User: How does this starting minibinder sit on its target, a HicA family toxin of a type II toxin-antitoxin system from the Bacteroidota/Chlorobiota group?

Target: MKTRKSKDIQKTLTKKGFVLNPDKDHHKYYCLEVNGKTQAIYTYFSHGKNDYGNALMTAMKKQLKFRDTDKAESYFDCPMSKEMYLEMLRENGDLKIDK

Starting design: MTAYQLIELAVRRDYPRLSPSSQEDVIDIAMMNYMAAAREAAAAGDRELARSLRLVFQGEVASPADLGPKQGERVVRLIERIVRQSYREFAENA

Advisor: Mostly through its second helix. Binder Met31 and Met35 lie against the target's strand tyrosines, Ile29 and Met32 meet a target helix around Ala59, and Asp25 and Asp28 form salt bridges with target Lys49. Structures and outcomes here are computed, so every verdict reflects a modelled interface rather than a measurement.

User: With the start as our reference, what do Met32Tyr and Arg39Phe in helix 2 do?

Advisor: They give a predicted loss. Tyr32 keeps methionine's contacts and adds hydrogen bonds to target Thr43 and the Tyr44 backbone. Phe39 gives up arginine's hydrogen bonds to the target backbone at Ala40 and Tyr42, touching only Ala40. Either ring could be too bulky, but the pair cannot show which.

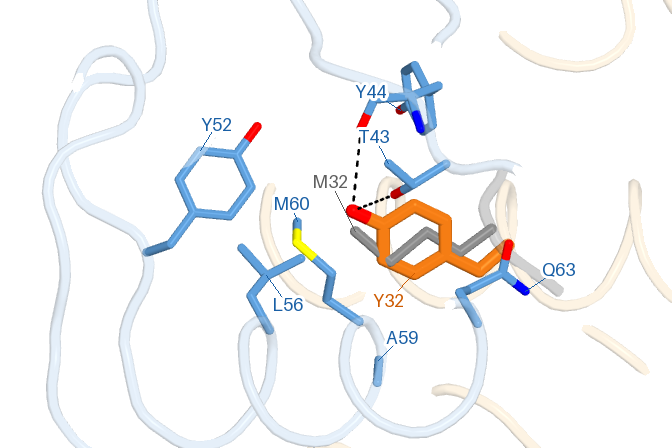
Met32Tyr, with the old side chain gray, the new one orange, and target residues including Thr43, Tyr44 and Gln63 blue. Only one of the repeated predictions is pictured each time, with dashes for its possible hydrogen bonds; some don't hold up in repeat predictions, and the text doesn't count them.

User: What about Asp28Ile, in the same helix?

Advisor: It is a better predicted binder and becomes the reference. Aspartate's salt bridge to target Lys49 and hydrogen bond to Ser46 go, but isoleucine rests against both, keeps Tyr44 and reaches Leu56. Binder Ser21 and Glu24 also pick up target Lys49. Between a tyrosine and a leucine, nonpolar packing seems worth more than charge pairing.

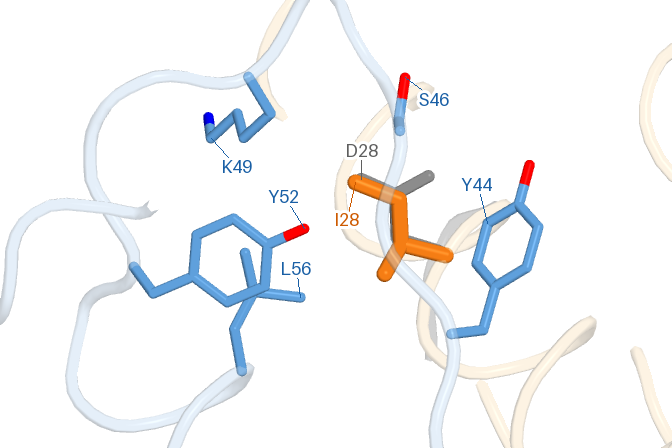
Asp28Ile among target Tyr44, Ser46, Lys49 and Leu56.

User: And Ala43Met, farther along helix 2?

Advisor: The change is predicted to be neutral. Neither side chain holds a steady target contact, and binder Ser21 and Glu24 release target Lys49 at no evident cost.

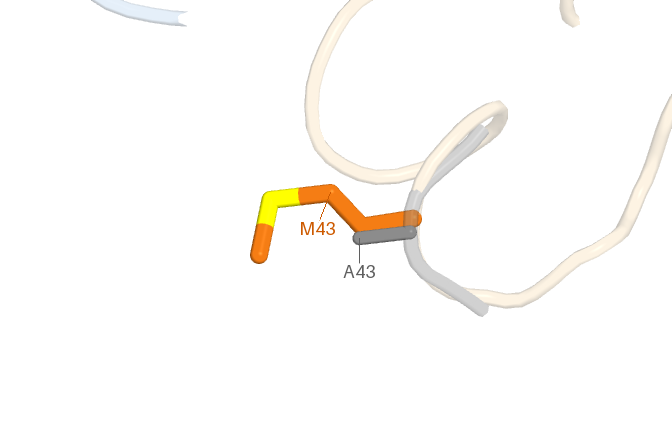
Ala43Met, with no target residue near enough to draw.

User: How do Asp25Glu in helix 2 and Glu89Lys in helix 4 fare?

Advisor: They make a poorer predicted binder. Glu25 retains the salt bridge to target Lys49 and the contact with Leu56. Position 89 loses a glancing contact with target Lys62. A positive charge near that lysine may be unfavorable, though neither change is isolated.

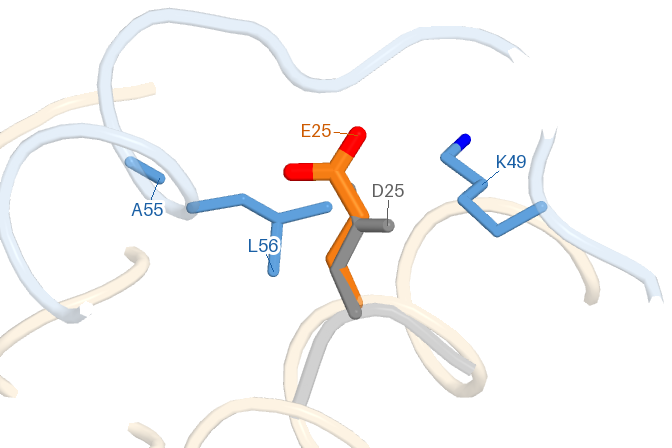
Asp25Glu beside target Lys49, Ala55 and Leu56.

User: What follows from Met35Leu with Arg39Ala, both in helix 2?

Advisor: A predicted gain, and both join Ile28 in the reference. Leu35 keeps target Tyr29 and Tyr42 but leaves Tyr44. Ala39 still meets target Ala40 and Tyr42, shedding a hydrogen bond along with a positive charge near Lys65. Binder Asn33 replaces Met32 in hydrogen bonding to target Gln63. Less repulsion or a snugger fit could explain the result.

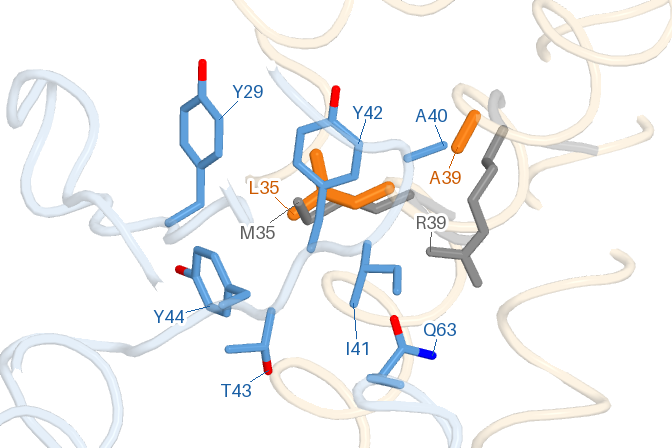
Met35Leu and Arg39Ala with target Tyr29, Ala40, Tyr42 and Tyr44.

User: Do Pro20Glu in helix 2 and Gln58Asn in helix 3 matter?

Advisor: The prediction is essentially unchanged. Position 20 stays off the target, and Asn58 only grazes target Lys24.

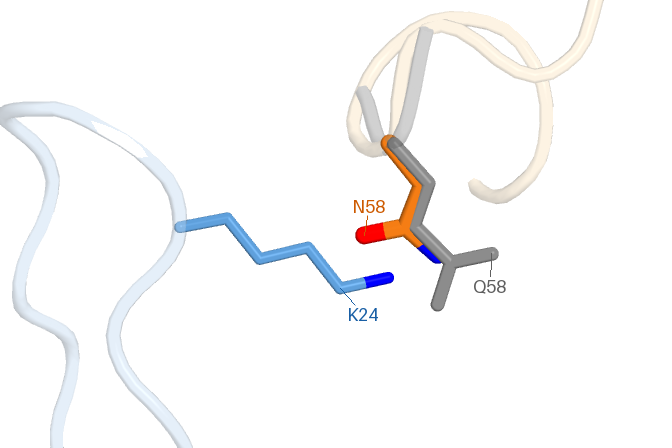
Gln58Asn near target Lys24.

User: What about a round pairing Glu24Arg and Ala39Ile in helix 2?

Advisor: It is predicted to be deleterious. Arg24 stays against target Lys49 and adds a hydrogen bond to the His47 backbone, while Ile39 keeps alanine's partners. The hydrogen bond to target Gln63 reverts from binder Asn33 to Met32. Bulk at 39 may shift the helix, or arginine may repel the lysine.

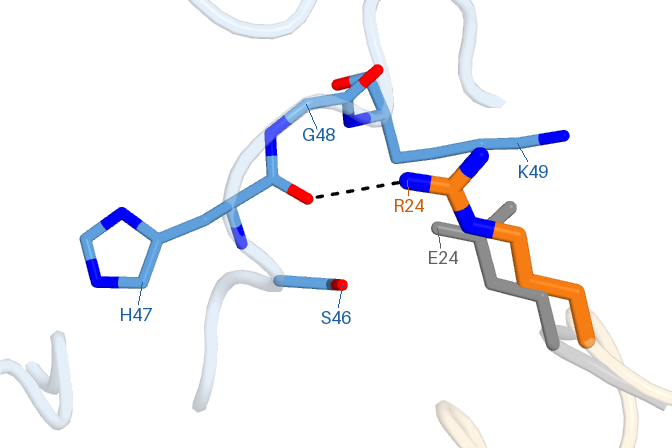
Glu24Arg beside target Ser46, His47, Gly48 and Lys49.

User: And Glu24Asp alone?

Advisor: Neither a predicted gain nor a loss. The shorter side chain no longer reaches target Lys49, suggesting that this contact is dispensable.

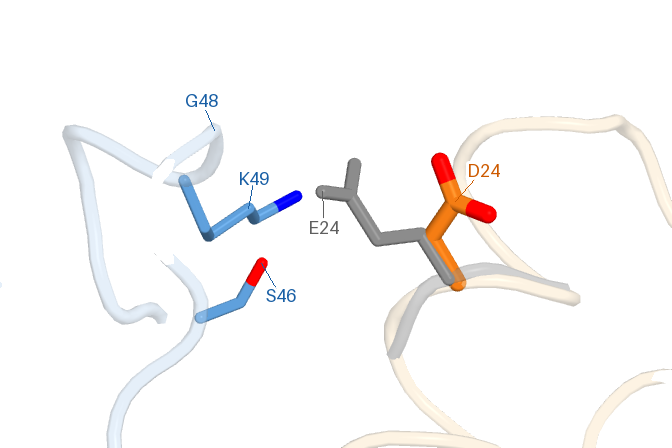
Glu24Asp with target Ser46, Gly48 and Lys49.

User: What happens with Leu35Gln plus Ala94Val at the binder's C terminus?

Advisor: The result is a poorer predicted binder. Gln35 holds target Tyr29 but loses Tyr42, and binder Asn33 loses its hydrogen bond to target Gln63. Position 94 gives up only a faint touch on target Ala55. A polar amide among aromatic rings is the likelier cause, though the pairing leaves doubt.

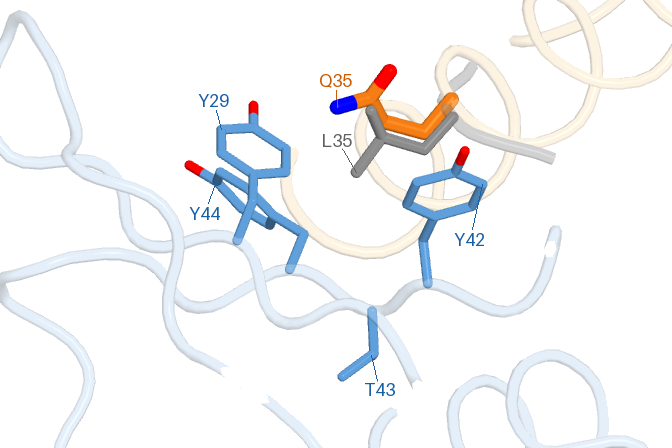
Leu35Gln facing target Tyr29, Tyr42 and Tyr44.

User: How about Asp25Asn with Phe90Trp in helix 4?

Advisor: Together they are predicted to be neutral. Asn25 trades the salt bridge with target Lys49 for a hydrogen bond and keeps Leu56, so the charge appears optional. Either ring at 90 merely brushes target Ala55.

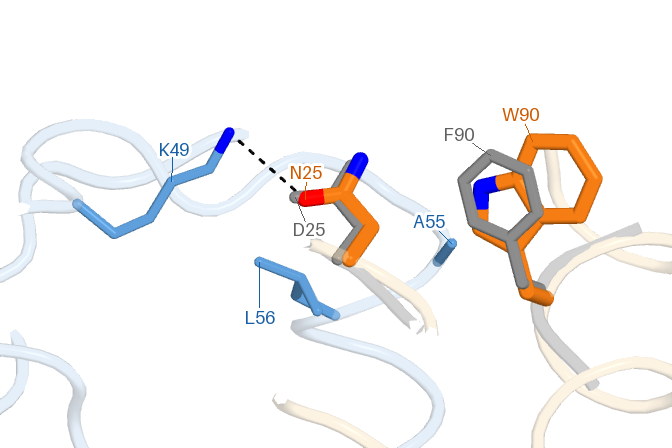
Asp25Asn and Phe90Trp with target Lys49, Ala55 and Leu56.

User: And Ala94His?

Advisor: Predicted binding stays about level. The terminal residue again loses its light contact with target Ala55, which supports suspecting Gln35 in the earlier pair.

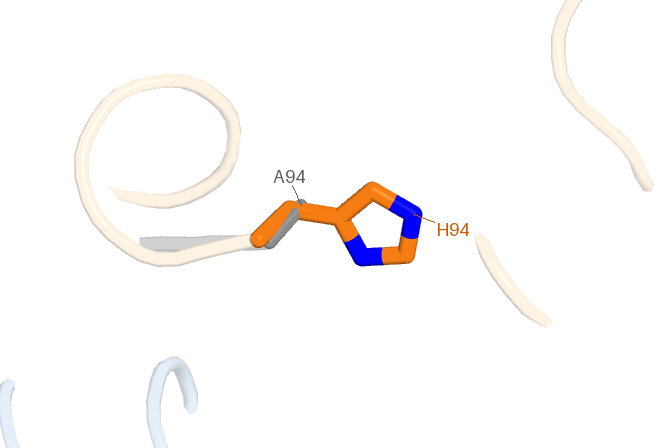
Ala94His, with no target residue within drawing range.

User: What do Met31Phe and Leu35Gln do, a helical turn apart?

Advisor: They bring a large predicted loss. Phe31 keeps target Tyr44 and adds His27, while Gln35 loses target Tyr29. Binder Met32 leaves target Met60 and meets Tyr44, Asn33 loses target Gln63, and Ala39 loses target Tyr42. Added bulk and polarity may together unsettle the helix, but neither change is tested alone.

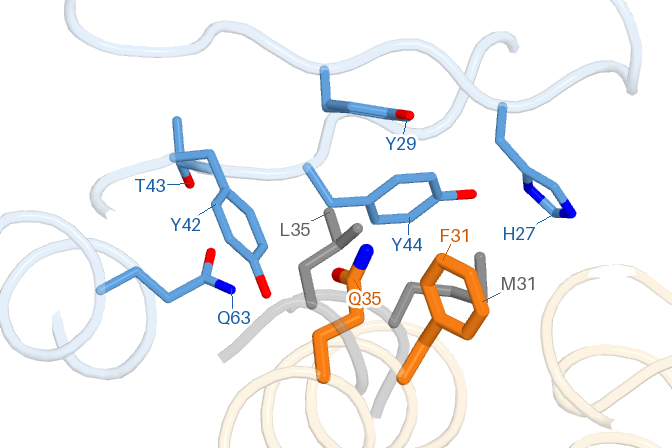
Met31Phe and Leu35Gln among target His27, Tyr29, Tyr42 and Tyr44.

User: How does Ala43Met behave on the current reference?

Advisor: It is again predicted to be neutral. Unlike alanine, methionine now reaches target Ala40 and Lys96, but these extra contacts bring no evident benefit.

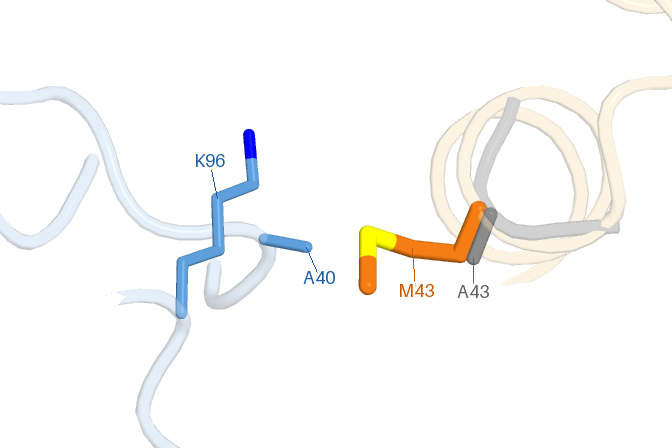
Ala43Met beside target Ala40 and Lys96.

User: What about Arg13Lys in helix 1?

Advisor: The prediction hardly moves. The positive charge is conserved, and neither residue steadily engages the target.

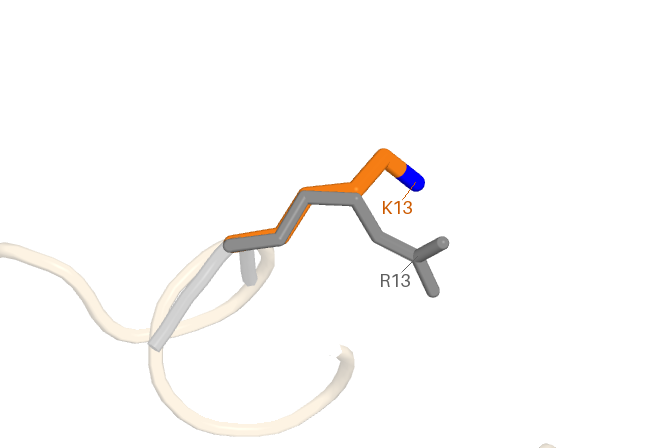
Arg13Lys, with no target residue close enough to show.

User: And Glu24Gln?

Advisor: This is a comparable predicted binder. Packing against target Lys49 fades to light touches on Ser46, Gly48 and Lys49, so an acid seems unnecessary here.

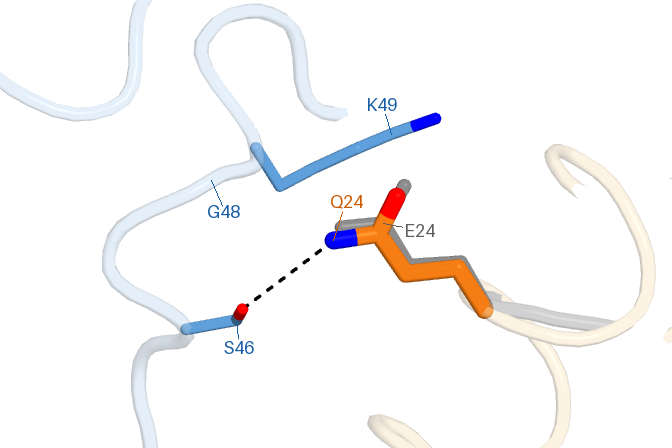
Glu24Gln near target Ser46, Gly48 and Lys49.

User: What comes of Tyr4Ser in helix 1 with Phe90Ile?

Advisor: The pair is predicted to be strongly deleterious. Position 4 skims target His27 instead of Tyr44, and 90 still grazes target Ala55. Elsewhere, binder Ile29 and Asn93 lose their packing on target Ala55, and Asn93 also on Asn54. The changed residues' own contacts explain little; one or both rings may brace the binder's helices.

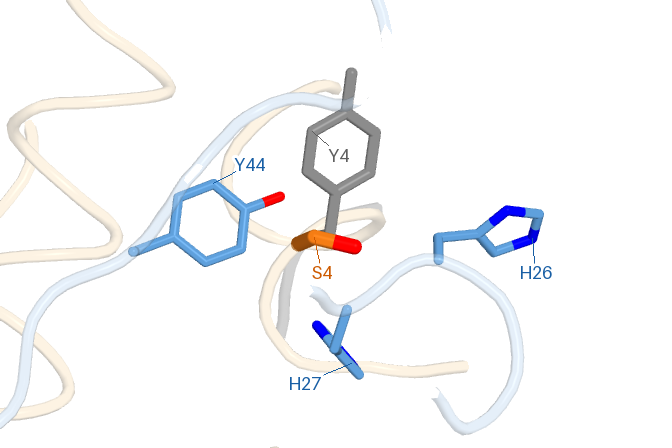
Tyr4Ser with target His26, His27 and Tyr44.

User: How does Val56Ile in helix 3 compare?

Advisor: It makes little predicted difference. Both are branched nonpolar residues, and neither has a lasting target contact.

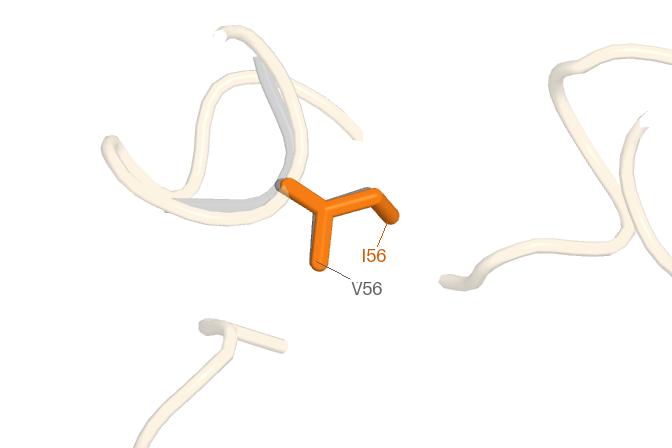
Val56Ile, with no target residue near enough to appear.

User: And Asn93His in helix 4?

Advisor: It is predicted to be neutral. Histidine preserves the packing on target Asn54, Ala55 and Thr58 and the backbone hydrogen bond to Asn54, which probably explains the tolerance.

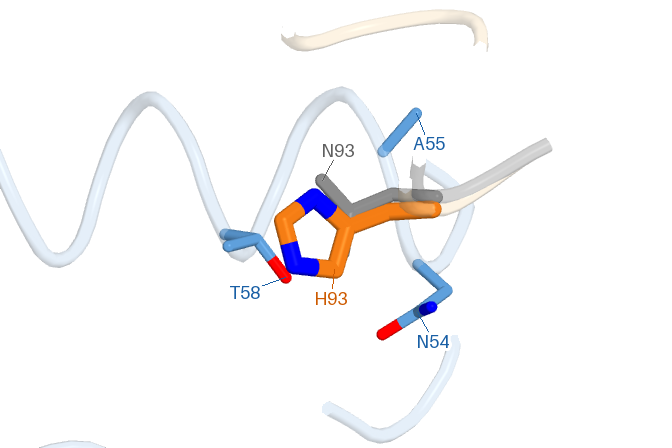
Asn93His against target Asn54, Ala55 and Thr58.

User: Which design ranks highest overall?

Advisor: The one carrying Asp28Ile, Met35Leu and Arg39Ala, a far better predicted binder than the start, with a confidently modelled interface.

Final design: MTAYQLIELAVRRDYPRLSPSSQEDVIIIAMMNYLAAAAEAAAAGDRELARSLRLVFQGEVASPADLGPKQGERVVRLIERIVRQSYREFAENA

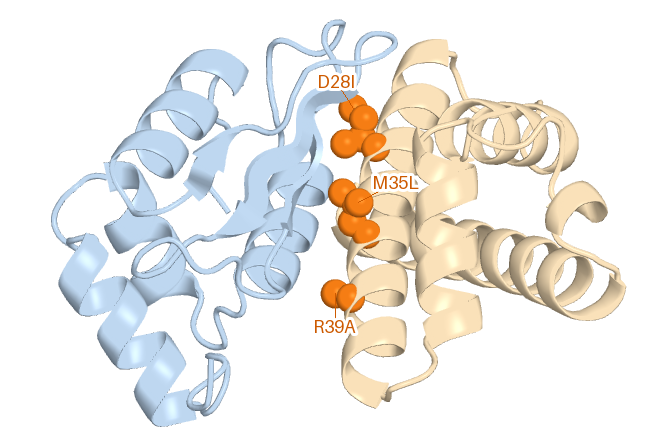
The final complex, target pale blue and binder pale orange, with side chains that differ from the start as orange spheres.

User: What does this target want from a binder?

Advisor: The predictions favor a largely nonpolar face on helix 2. The clearest case is Ile28, against target Tyr44 and Leu56. Binder Met31 and Leu35, with Phe57 from helix 3, cover the target's strand tyrosines, while Ile29 and Met32 lie on its helix. Small, uncharged Ala39 is favored alongside Leu35, although their contributions are not separated.

Around this core, binder Asp25, Asn33, Glu89 and Asn93 make polar contacts with target Lys49, Gln63, Lys62 and Asn54, respectively. Binder positions 24, 25 and 93 tolerate some polar alternatives.

On the evidence of paired changes, the predictions favor avoiding glutamine at binder position 35, bulky residues at 39, aromatic rings at 31 and 32, positive charges at 24 and 89, and removal of both rings at 4 and 90.